# Mutating a minibinder against a DUF4145 domain-containing protein

The starting design is a 91-residue minibinder that rests its second and third helices against a largely helical surface of the target, a DUF4145 domain-containing protein from Nitzschia inconspicua. All structures and binding outcomes here are computed predictions, not measurements.

Target sequence: MGGTTSKYSHIANDFELAIRSSKDLEHILETEFGAQGKGLHEKISSIETSLPPDLVRNMRYLATIRNKLVHEHDFNKIPERQKFVAKFEQSTIQLKKAIEDRRRARGVNESSGGCIIC

Starting design: SKPVEDFNDDELLRAVARLLRRLAPSGPPTDYASPIRAAEAIVNHLNEKAEEYPPDLAKAAQSLGDDILAEGEASEEARDALKAAIRKVLQ

In silico complex, binder last:
């Protein structure tokens, strides 16, 4: 998990970077939040109230750039690649925190024992 | 009635949805819960069906919707382009 964003920063092809990042975000939203919908925007919308507003905005930016690369004939590169990567990195950090907070909320009434071995 | 020059992003999204519906039977729905939902629907529609509409209207509507989705509000350039495209179709 910790090295995932550094791996993405080494992807030279903008289409590959945008498509892989959107697919990874969609997968996380599906598996961790039960998000539904055809693409990343729709998945975000399906669980938007469960997420911090800044995370939602970052992910919508990423989704928009990916969609423009896929659908617009003359849109052939990420305009500000460093901005894209930074927003992706921030999104993964924010998602990790949201997942942890959600897991803690679900487990707040579990047994009296903490982790004995850790 | 209010001139299109004074429309905010929400009013522009609703206006373009109604206009697309008038221009083609496959046009998008015109009632939306929020500007984000409207932008999603309009952009998705135009990604598939832009050729059913005047090119400047489709491009301007896509640009406005994409700005709202990506940044939370449209750029002034996107607003101006869509306002001009709407005026042209309504004349």
């Amino acid at each position: 998990m910790g090295g995932t964003t550094s791996k993405y920063s080494h992807i030279a092809n903008d289409f590959e970077l945008a498509i892989r990042s959107s697919k990874d975000l969609e997968h996380i939203l599906e598996t961790e939040f039960g998000a539904q919908g055809k693409g990343l925007h729709e998945k975000i919308s399906s669980i938007e109230t469960s997420l911090p507003p800044d995370l939602v905005r970052n992910m919508r930016y990423l989704a928009t750039i990916r969609n423009k690369l896929v659908h617009e004939h003359d849109f052939n590169k990420i305009p500000e690649r460093q901005k894209f990567v930074a927003k992706f990195e921030q999104s993964t950090i924010q998602l990790k925190k949201a997942i942890e907070d959600r897991r803690r909320a679900r487990g707040v009434n579990e047994s009296s024992g903490g982790c004995i071995i850790c | 009635s209010k001139p299109v020059e004074d429309f905010n992003d929400d009013e522009l999204l609703r206006a373009v949805a109604r206009l697309l519906r008038r221009l083609a039977p496959s046009g998008p729905p015109t009632d939306y819960a929020s500007p984000i939902r409207a932008a999603e629907a309009i952009v998705n529609h135009l990604n598939e069906k832009a050729e059913e509409y005047p090119p400047d209207l489709a491009k301007a509507a896509q640009s406005l919707g994409d700005d709202i989705l990506a940044e939370g509000e449209a750029s002034e350039e996107a607003r101006d382009a869509l306002k001009a495209a709407i005026r042209k179709v309504l004349q």

On binder helix 2, Arg37 and Glu40 hydrogen-bond to target Ser45. Glu40 also touches target His41 and pairs with target Arg60, though it lies near the like-charged target Glu42. Binder Asn44 hydrogen-bonds to that glutamate, and binder Asn47 leans on target His71.

On binder helix 3, Asp66 and Glu71 form salt bridges with target Lys68 and Lys83, respectively. Binder Leu69 meets target His41, and binder Ala70 sits against target Tyr61 and Thr64.

Every mutation is in the binder. Each mutant is built from and compared with the reference, the best design up to that point.

## Ala70→Thr

Against the target, the Ala70→Thr mutant is predicted to perform worse than the reference. Threonine keeps the contact with target Tyr61 and hydrogen-bonds to target Thr64, but binder Arg37 loses its bond to the target Ser45 backbone and binder Glu71 loses its salt bridge. A branched side chain may fit this close approach less well than a methyl group.

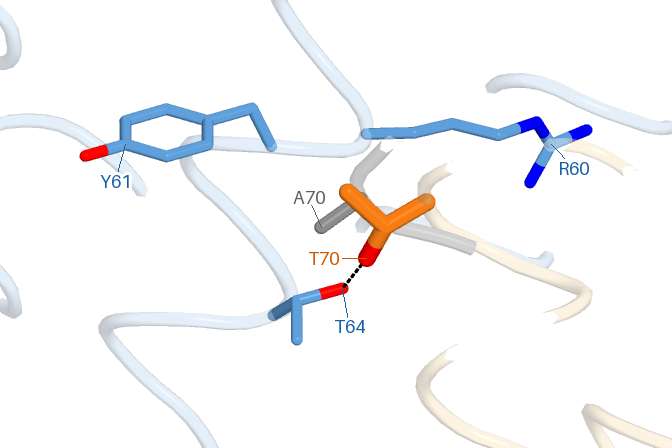
Ala70→Thr beside target Arg60, Tyr61 and Thr64, with the old side chain gray, the new one orange and target residues blue. Dashes in these pictures mark polar contacts in a single prediction; the text follows the consensus of the predictions, so the two can differ.

## Asp31→Gly, Asn47→Tyr and Ala61→Ile

The complex bearing Asp31→Gly, Asn47→Tyr and Ala61→Ile is likely tighter than the reference complex. On helix 2, Tyr47 lies against both target Asn67 and His71, where asparagine reached only the histidine. Binder positions 31, in a loop, and 61, on helix 3, make no lasting target contact before or after. The broad ring is a plausible contributor, although the mutations are not separated here. All three carry forward into the new reference.

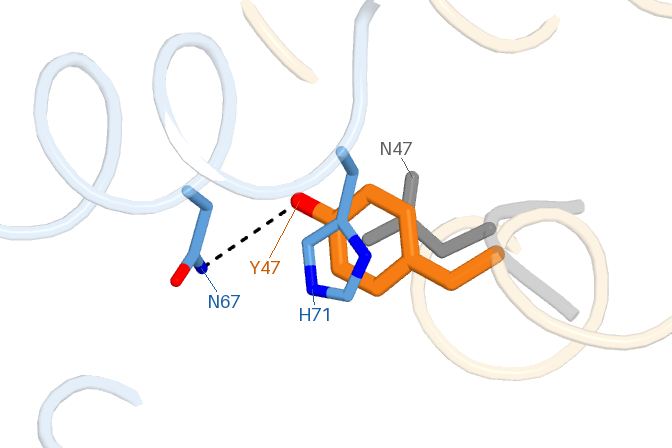
Asn47→Tyr with target Asn67 and His71.

## Tyr47→Leu

Tyr47→Leu gives a binder predicted to hold the target far more loosely than the reference does. Leucine still touches target His71 but loses target Asn67, and a new contact between binder Glu40 and target Glu42 does not compensate. Hydrophobicity alone seems insufficient here, and the reach and flat face of tyrosine probably matter.

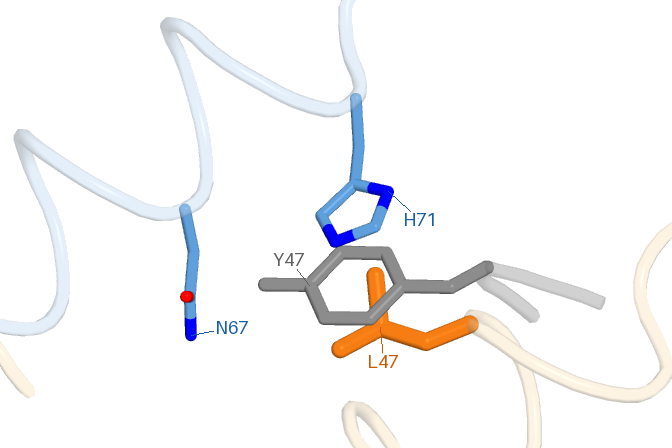
Tyr47→Leu with target Asn67 and His71.

## Arg37→Lys, Tyr47→Phe and Ala70→Glu

In silico, affinity with Arg37→Lys, Tyr47→Phe and Ala70→Glu falls far below that of the reference. The mutant cannot be placed reliably on the target, so its contacts are unknown. The mutations shorten the residue lying against target Ser45, remove the hydroxyl from the ring near target His71, and put a charge beside target Tyr61. Any of these could contribute.

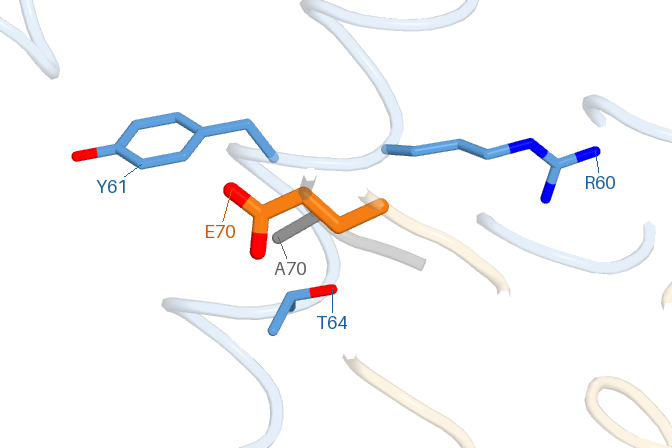
Ala70→Glu with target Arg60, Tyr61 and Thr64.

## Asn44→Tyr

Asn44→Tyr probably leaves the binder gripping the target far less tightly. Asparagine on helix 2 hydrogen-bonds to target Glu42, whereas tyrosine finds no lasting partner. A compact amide appears to have the right length to donate to that carboxylate, and a bulky ring does not replace it.

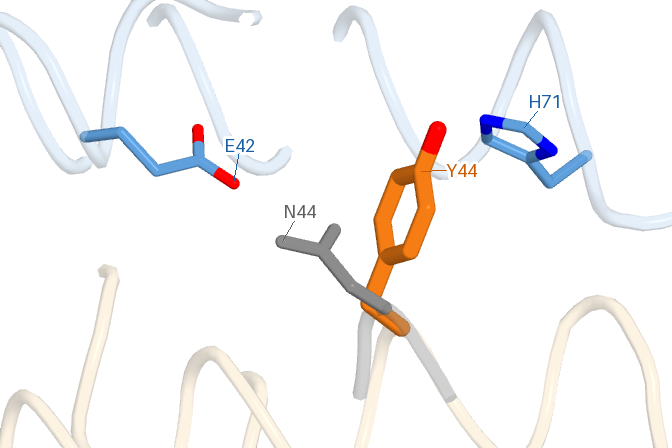
Asn44→Tyr with target Glu42 and His71.

## Ile36→Lys, Glu40→Arg and Ala70→Asp

The mutant with Ile36→Lys, Glu40→Arg and Ala70→Asp is predicted to perform far worse than the reference, and no dependable binding arrangement emerges. In the reference, binder Ile36 rests against target Arg60 and binder Glu40 forms a salt bridge with it. Positive charges at both positions could repel that arginine, but the aspartate beside target Tyr61 may be just as responsible.

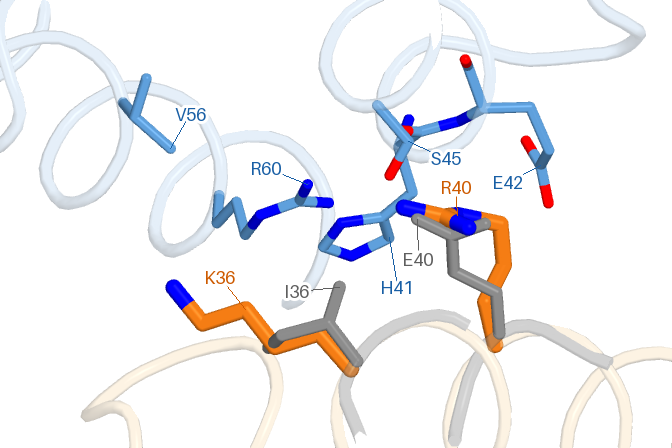
Glu40→Arg and Ile36→Lys, laid onto the earlier design's pose, with target His41, Glu42, Ser45, Val56 and Arg60.

## Asp66→Asn

With Asp66→Asn, the complex is likely tighter than with the reference. Aspartate on helix 3 pairs with target Lys68 but also sits close to the negative target Glu72. Asparagine still lies against target Thr64 and Lys68 and now hydrogen-bonds to Glu72. Turning a repulsion into a hydrogen bond seems worth more than the lost salt bridge. This mutant becomes the reference.

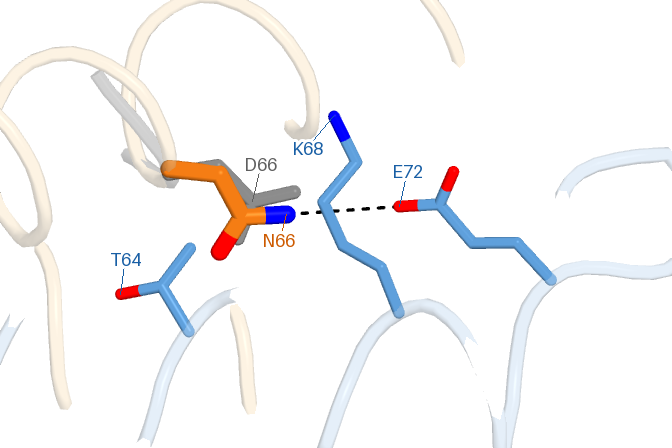
Asp66→Asn with target Thr64, Lys68 and Glu72.

## Ile36→Gln

Ile36→Gln yields a looser predicted binder than the reference. Isoleucine on helix 2 rests against target Arg60, and glutamine lets that contact go, although binder Glu40 gains one with target Glu42. Arginine has a hydrocarbon stem as well as a charged tip, which may explain why a compact nonpolar neighbor suits it.

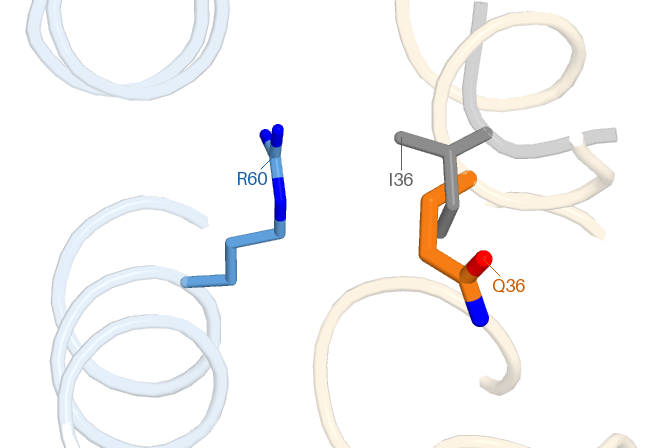
Ile36→Gln with target Arg60.

## Ala70→Pro

The computed affinity of the Ala70→Pro mutant declines relative to the reference. Proline touches target Arg60 and Tyr61, giving up target Thr64, and the neighboring binder Glu71 loses its salt bridge to target Lys83. Proline lacks a backbone amide hydrogen and may distort helix 3. As with threonine, a side chain larger than alanine seems to fit poorly.

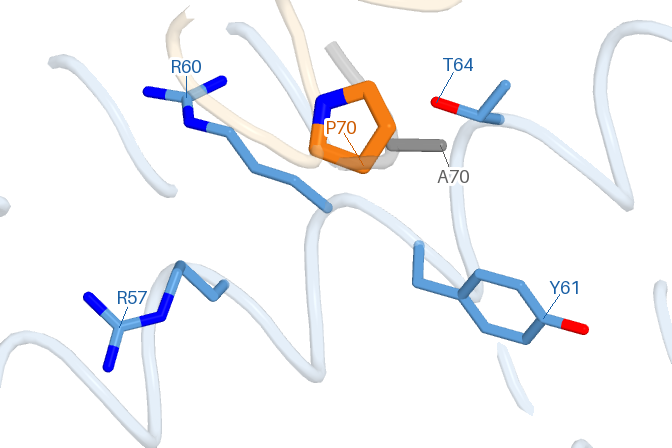
Ala70→Pro with target Arg57, Arg60, Tyr61 and Thr64.

## Glu48→Arg

Glu48→Arg probably leaves the binder holding the target about as tightly as before. This helix 2 glutamate only grazes target Lys38, and arginine makes no lasting contact, so there seems little to lose by reversing the charge. The reference keeps glutamate.

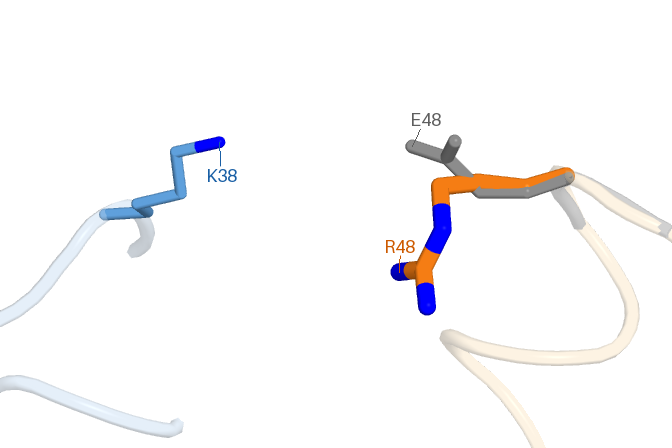
Binder Glu48→Arg with target Lys38.

## His45→Asn

Against the target, the His45→Asn mutant is expected to perform on par with the reference. Neither side chain at this helix 2 position engages the target. Elsewhere, binder Glu48 gains a salt bridge to target Lys38 while binder Glu71 loses its own to target Lys83, changes that may offset each other. The mutation is not kept.

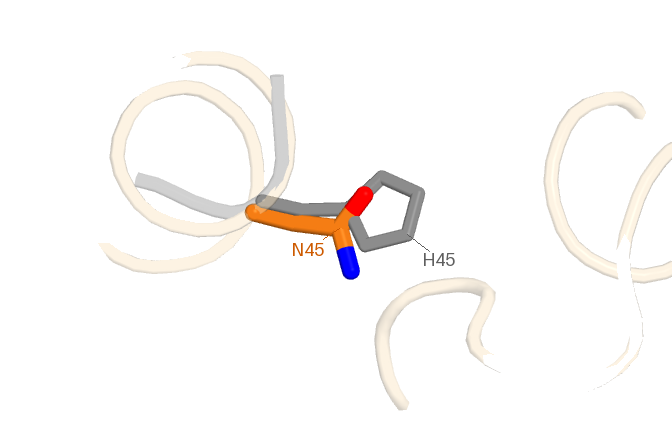
His45→Asn, with no target residue close enough to draw.

## Gln62→Leu

The complex formed with Gln62→Leu is likely tighter than the reference complex. Neither residue at this helix 3 position holds a target contact, so the effect appears indirect. Binder Arg37 gains a salt bridge to target Glu48, and binder Tyr47 gains a hydrogen bond to target Glu72. Binder Glu40 now touches target Glu42 and loses its bridge to target Arg60. Leucine may subtly change how the helices settle, though the contacts do not show how. This mutant is the new reference.

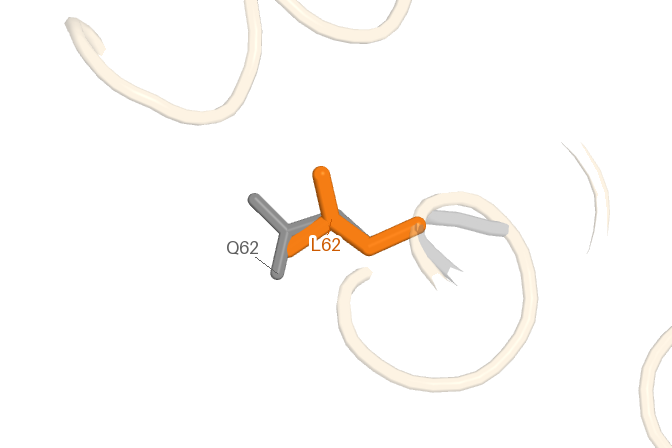
Gln62→Leu, with no target residue near enough to show.

## Asn66→Phe, Leu69→Ile and Ala70→Asn

Together, Asn66→Phe, Leu69→Ile and Ala70→Asn give a far looser predicted binder than the reference, with no trustworthy placement on the target. Phenylalanine cannot supply the hydrogen bond to target Glu72, isoleucine reshapes the side chain facing target His41, and asparagine adds bulk beside target Tyr61 and Thr64. Their separate effects on helix 3 remain unresolved.

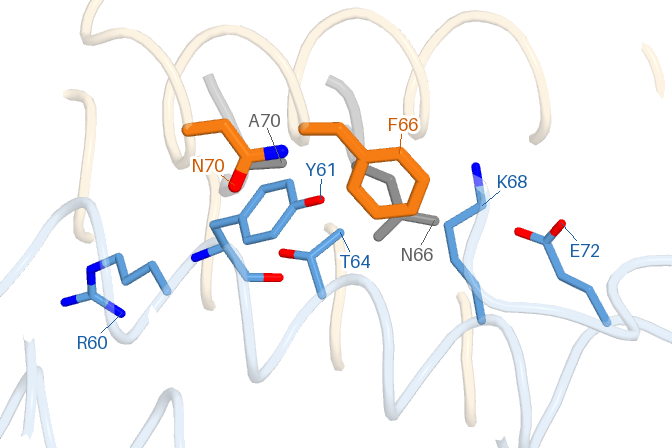
Ala70→Asn and Asn66→Phe with target Arg60, Tyr61, Thr64, Lys68 and Glu72.

## Ile36→Trp

In silico, the affinity of the Ile36→Trp mutant drops steeply relative to the reference. Tryptophan still touches target Arg60, but the adjacent binder Arg37 loses its salt bridge to target Glu48. Taken with the glutamine result, this suggests that the site needs moderate size as well as nonpolar character.

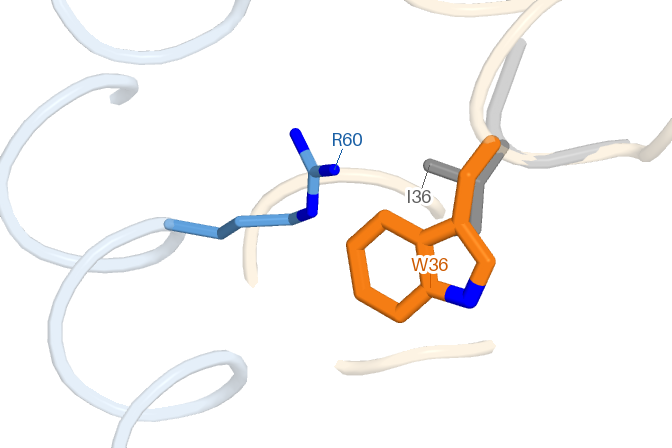
Ile36→Trp with target Arg60.

## Arg37→Thr, Asn44→Arg and Glu48→Ala

Arg37→Thr, Asn44→Arg and Glu48→Ala probably leave the binder far less tightly bound. Thr37 loses the arginine's contacts with target Ser45 and target Glu48. Ala48 gives up the salt bridge that binder Glu48 makes to target Lys38 in the current reference. Arg44 does form a salt bridge with target Glu42 in place of a hydrogen bond, but this does not rescue the combination.

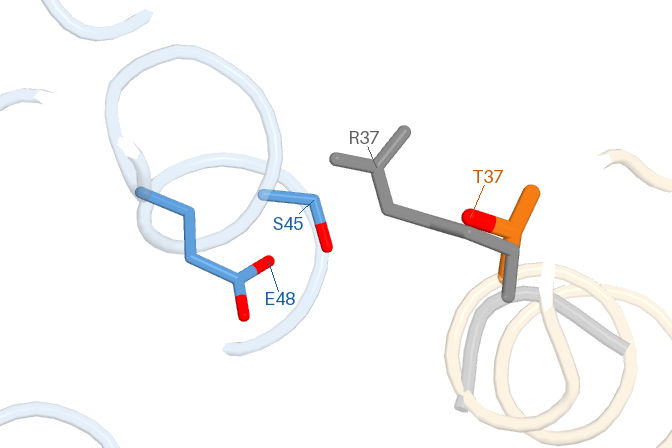
Arg37→Thr with target Ser45 and Glu48.

## Glu40→Thr

The Glu40→Thr mutant is predicted to perform about as well as the reference. Threonine keeps contact with target Glu42 but loses target His41 and the hydrogen bond to target Ser45. Binder Arg37 also lies less closely against that serine and loses its salt bridge. Relief of the repulsion from target Glu42 may balance these losses. The reference is unchanged.

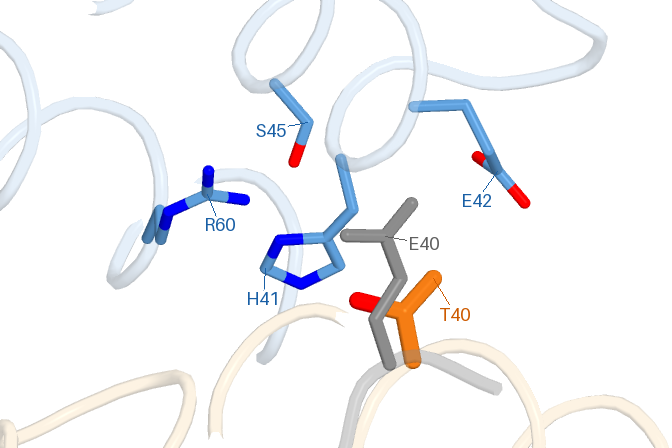
Glu40→Thr with target His41, Glu42, Ser45 and Arg60.

## Glu48→Asp, Asn66→Asp and Glu71→Arg

The complex bearing Glu48→Asp, Asn66→Asp and Glu71→Arg is likely far looser than the reference complex. The shorter Asp48 only brushes target Lys38, Asp66 regains the bridge to target Lys68 along with the repulsion from target Glu72, and Arg71 cannot pair with target Lys83. Binder Glu40 recovers its bridge to target Arg60, but binder Ile36 loses that arginine and binder Arg37 loses its hydrogen bond and salt bridge. Only the aspartate at 66 has been compared separately, and it was less favorable than asparagine.

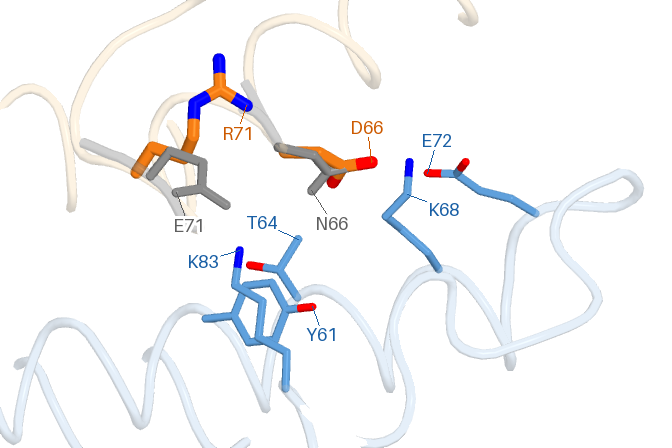
Asn66→Asp and Glu71→Arg with target Tyr61, Thr64, Lys68, Glu72 and Lys83.

## Glu40→Lys

Glu40→Lys gives a binder expected to be looser than the reference. Lysine touches only target His41, forming no bridge to target Glu42. Binder Arg37 loses its hold on target Ser45 and Glu48, while binder Leu69 gains a backbone hydrogen bond to target Arg57. Since threonine is tolerated, the cost may come from a long, positive side chain near binder Arg37 and target Arg60.

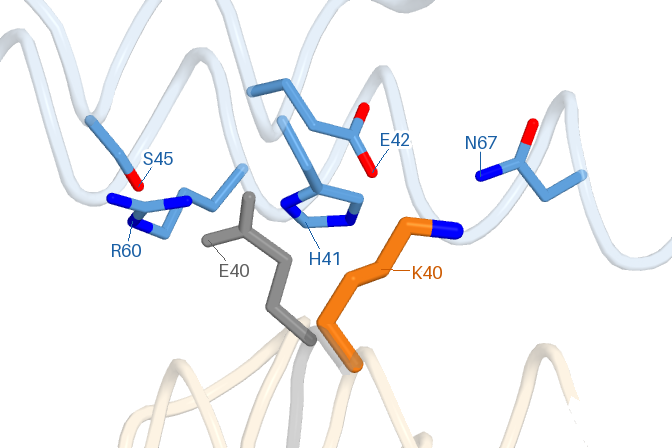
Glu40→Lys with target His41, Glu42, Ser45, Arg60 and Asn67.

## The resulting design

The best design overall carries Asp31→Gly, Asn47→Tyr, Ala61→Ile, Gln62→Leu and Asp66→Asn. It is predicted to bind far better than the starting design, with a confidently modelled interface.

Final design: SKPVEDFNDDELLRAVARLLRRLAPSGPPTGYASPIRAAEAIVNHLYEKAEEYPPDLAKAILSLGNDILAEGEASEEARDALKAAIRKVLQ

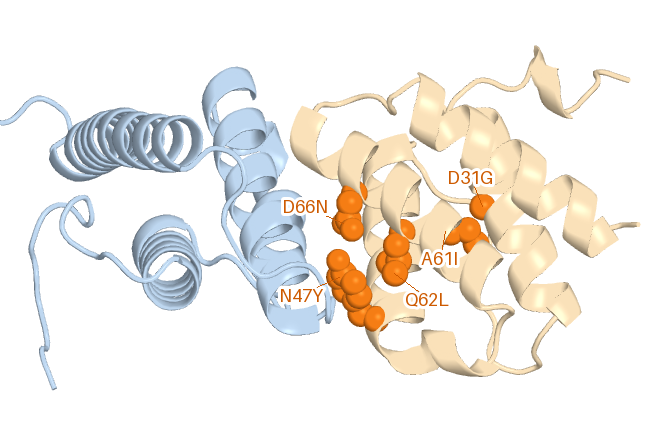
The whole final complex, with the target pale blue, the binder pale orange and side chains that differ from the start as orange spheres.

## What the target wants from a binder

On binder helix 2, the predictions favor a medium-sized nonpolar residue at 36 against target Arg60, a compact hydrogen-bond donor at 44 for target Glu42, and tyrosine at 47 spanning target Asn67, His71 and Glu72. Position 40 accepts glutamate or threonine. On helix 3, they favor a neutral amide at 66 between target Lys68 and Glu72, and alanine at 70 against target Tyr61 and Thr64. Leucine at 62 helps without directly engaging the target.

Binder Arg37, Leu69 and Glu71 also carry the modelled interface, meeting target Ser45 and Glu48, His41, and Lys83, respectively, though none is mutated alone. Binder Glu48 pairs with target Lys38, but tolerated reversal when that contact was marginal.

The predictions disfavor glutamine or tryptophan at binder position 36, lysine at 40, tyrosine at 44, leucine at 47, a negative charge at 66, and anything tried that is larger than alanine at 70.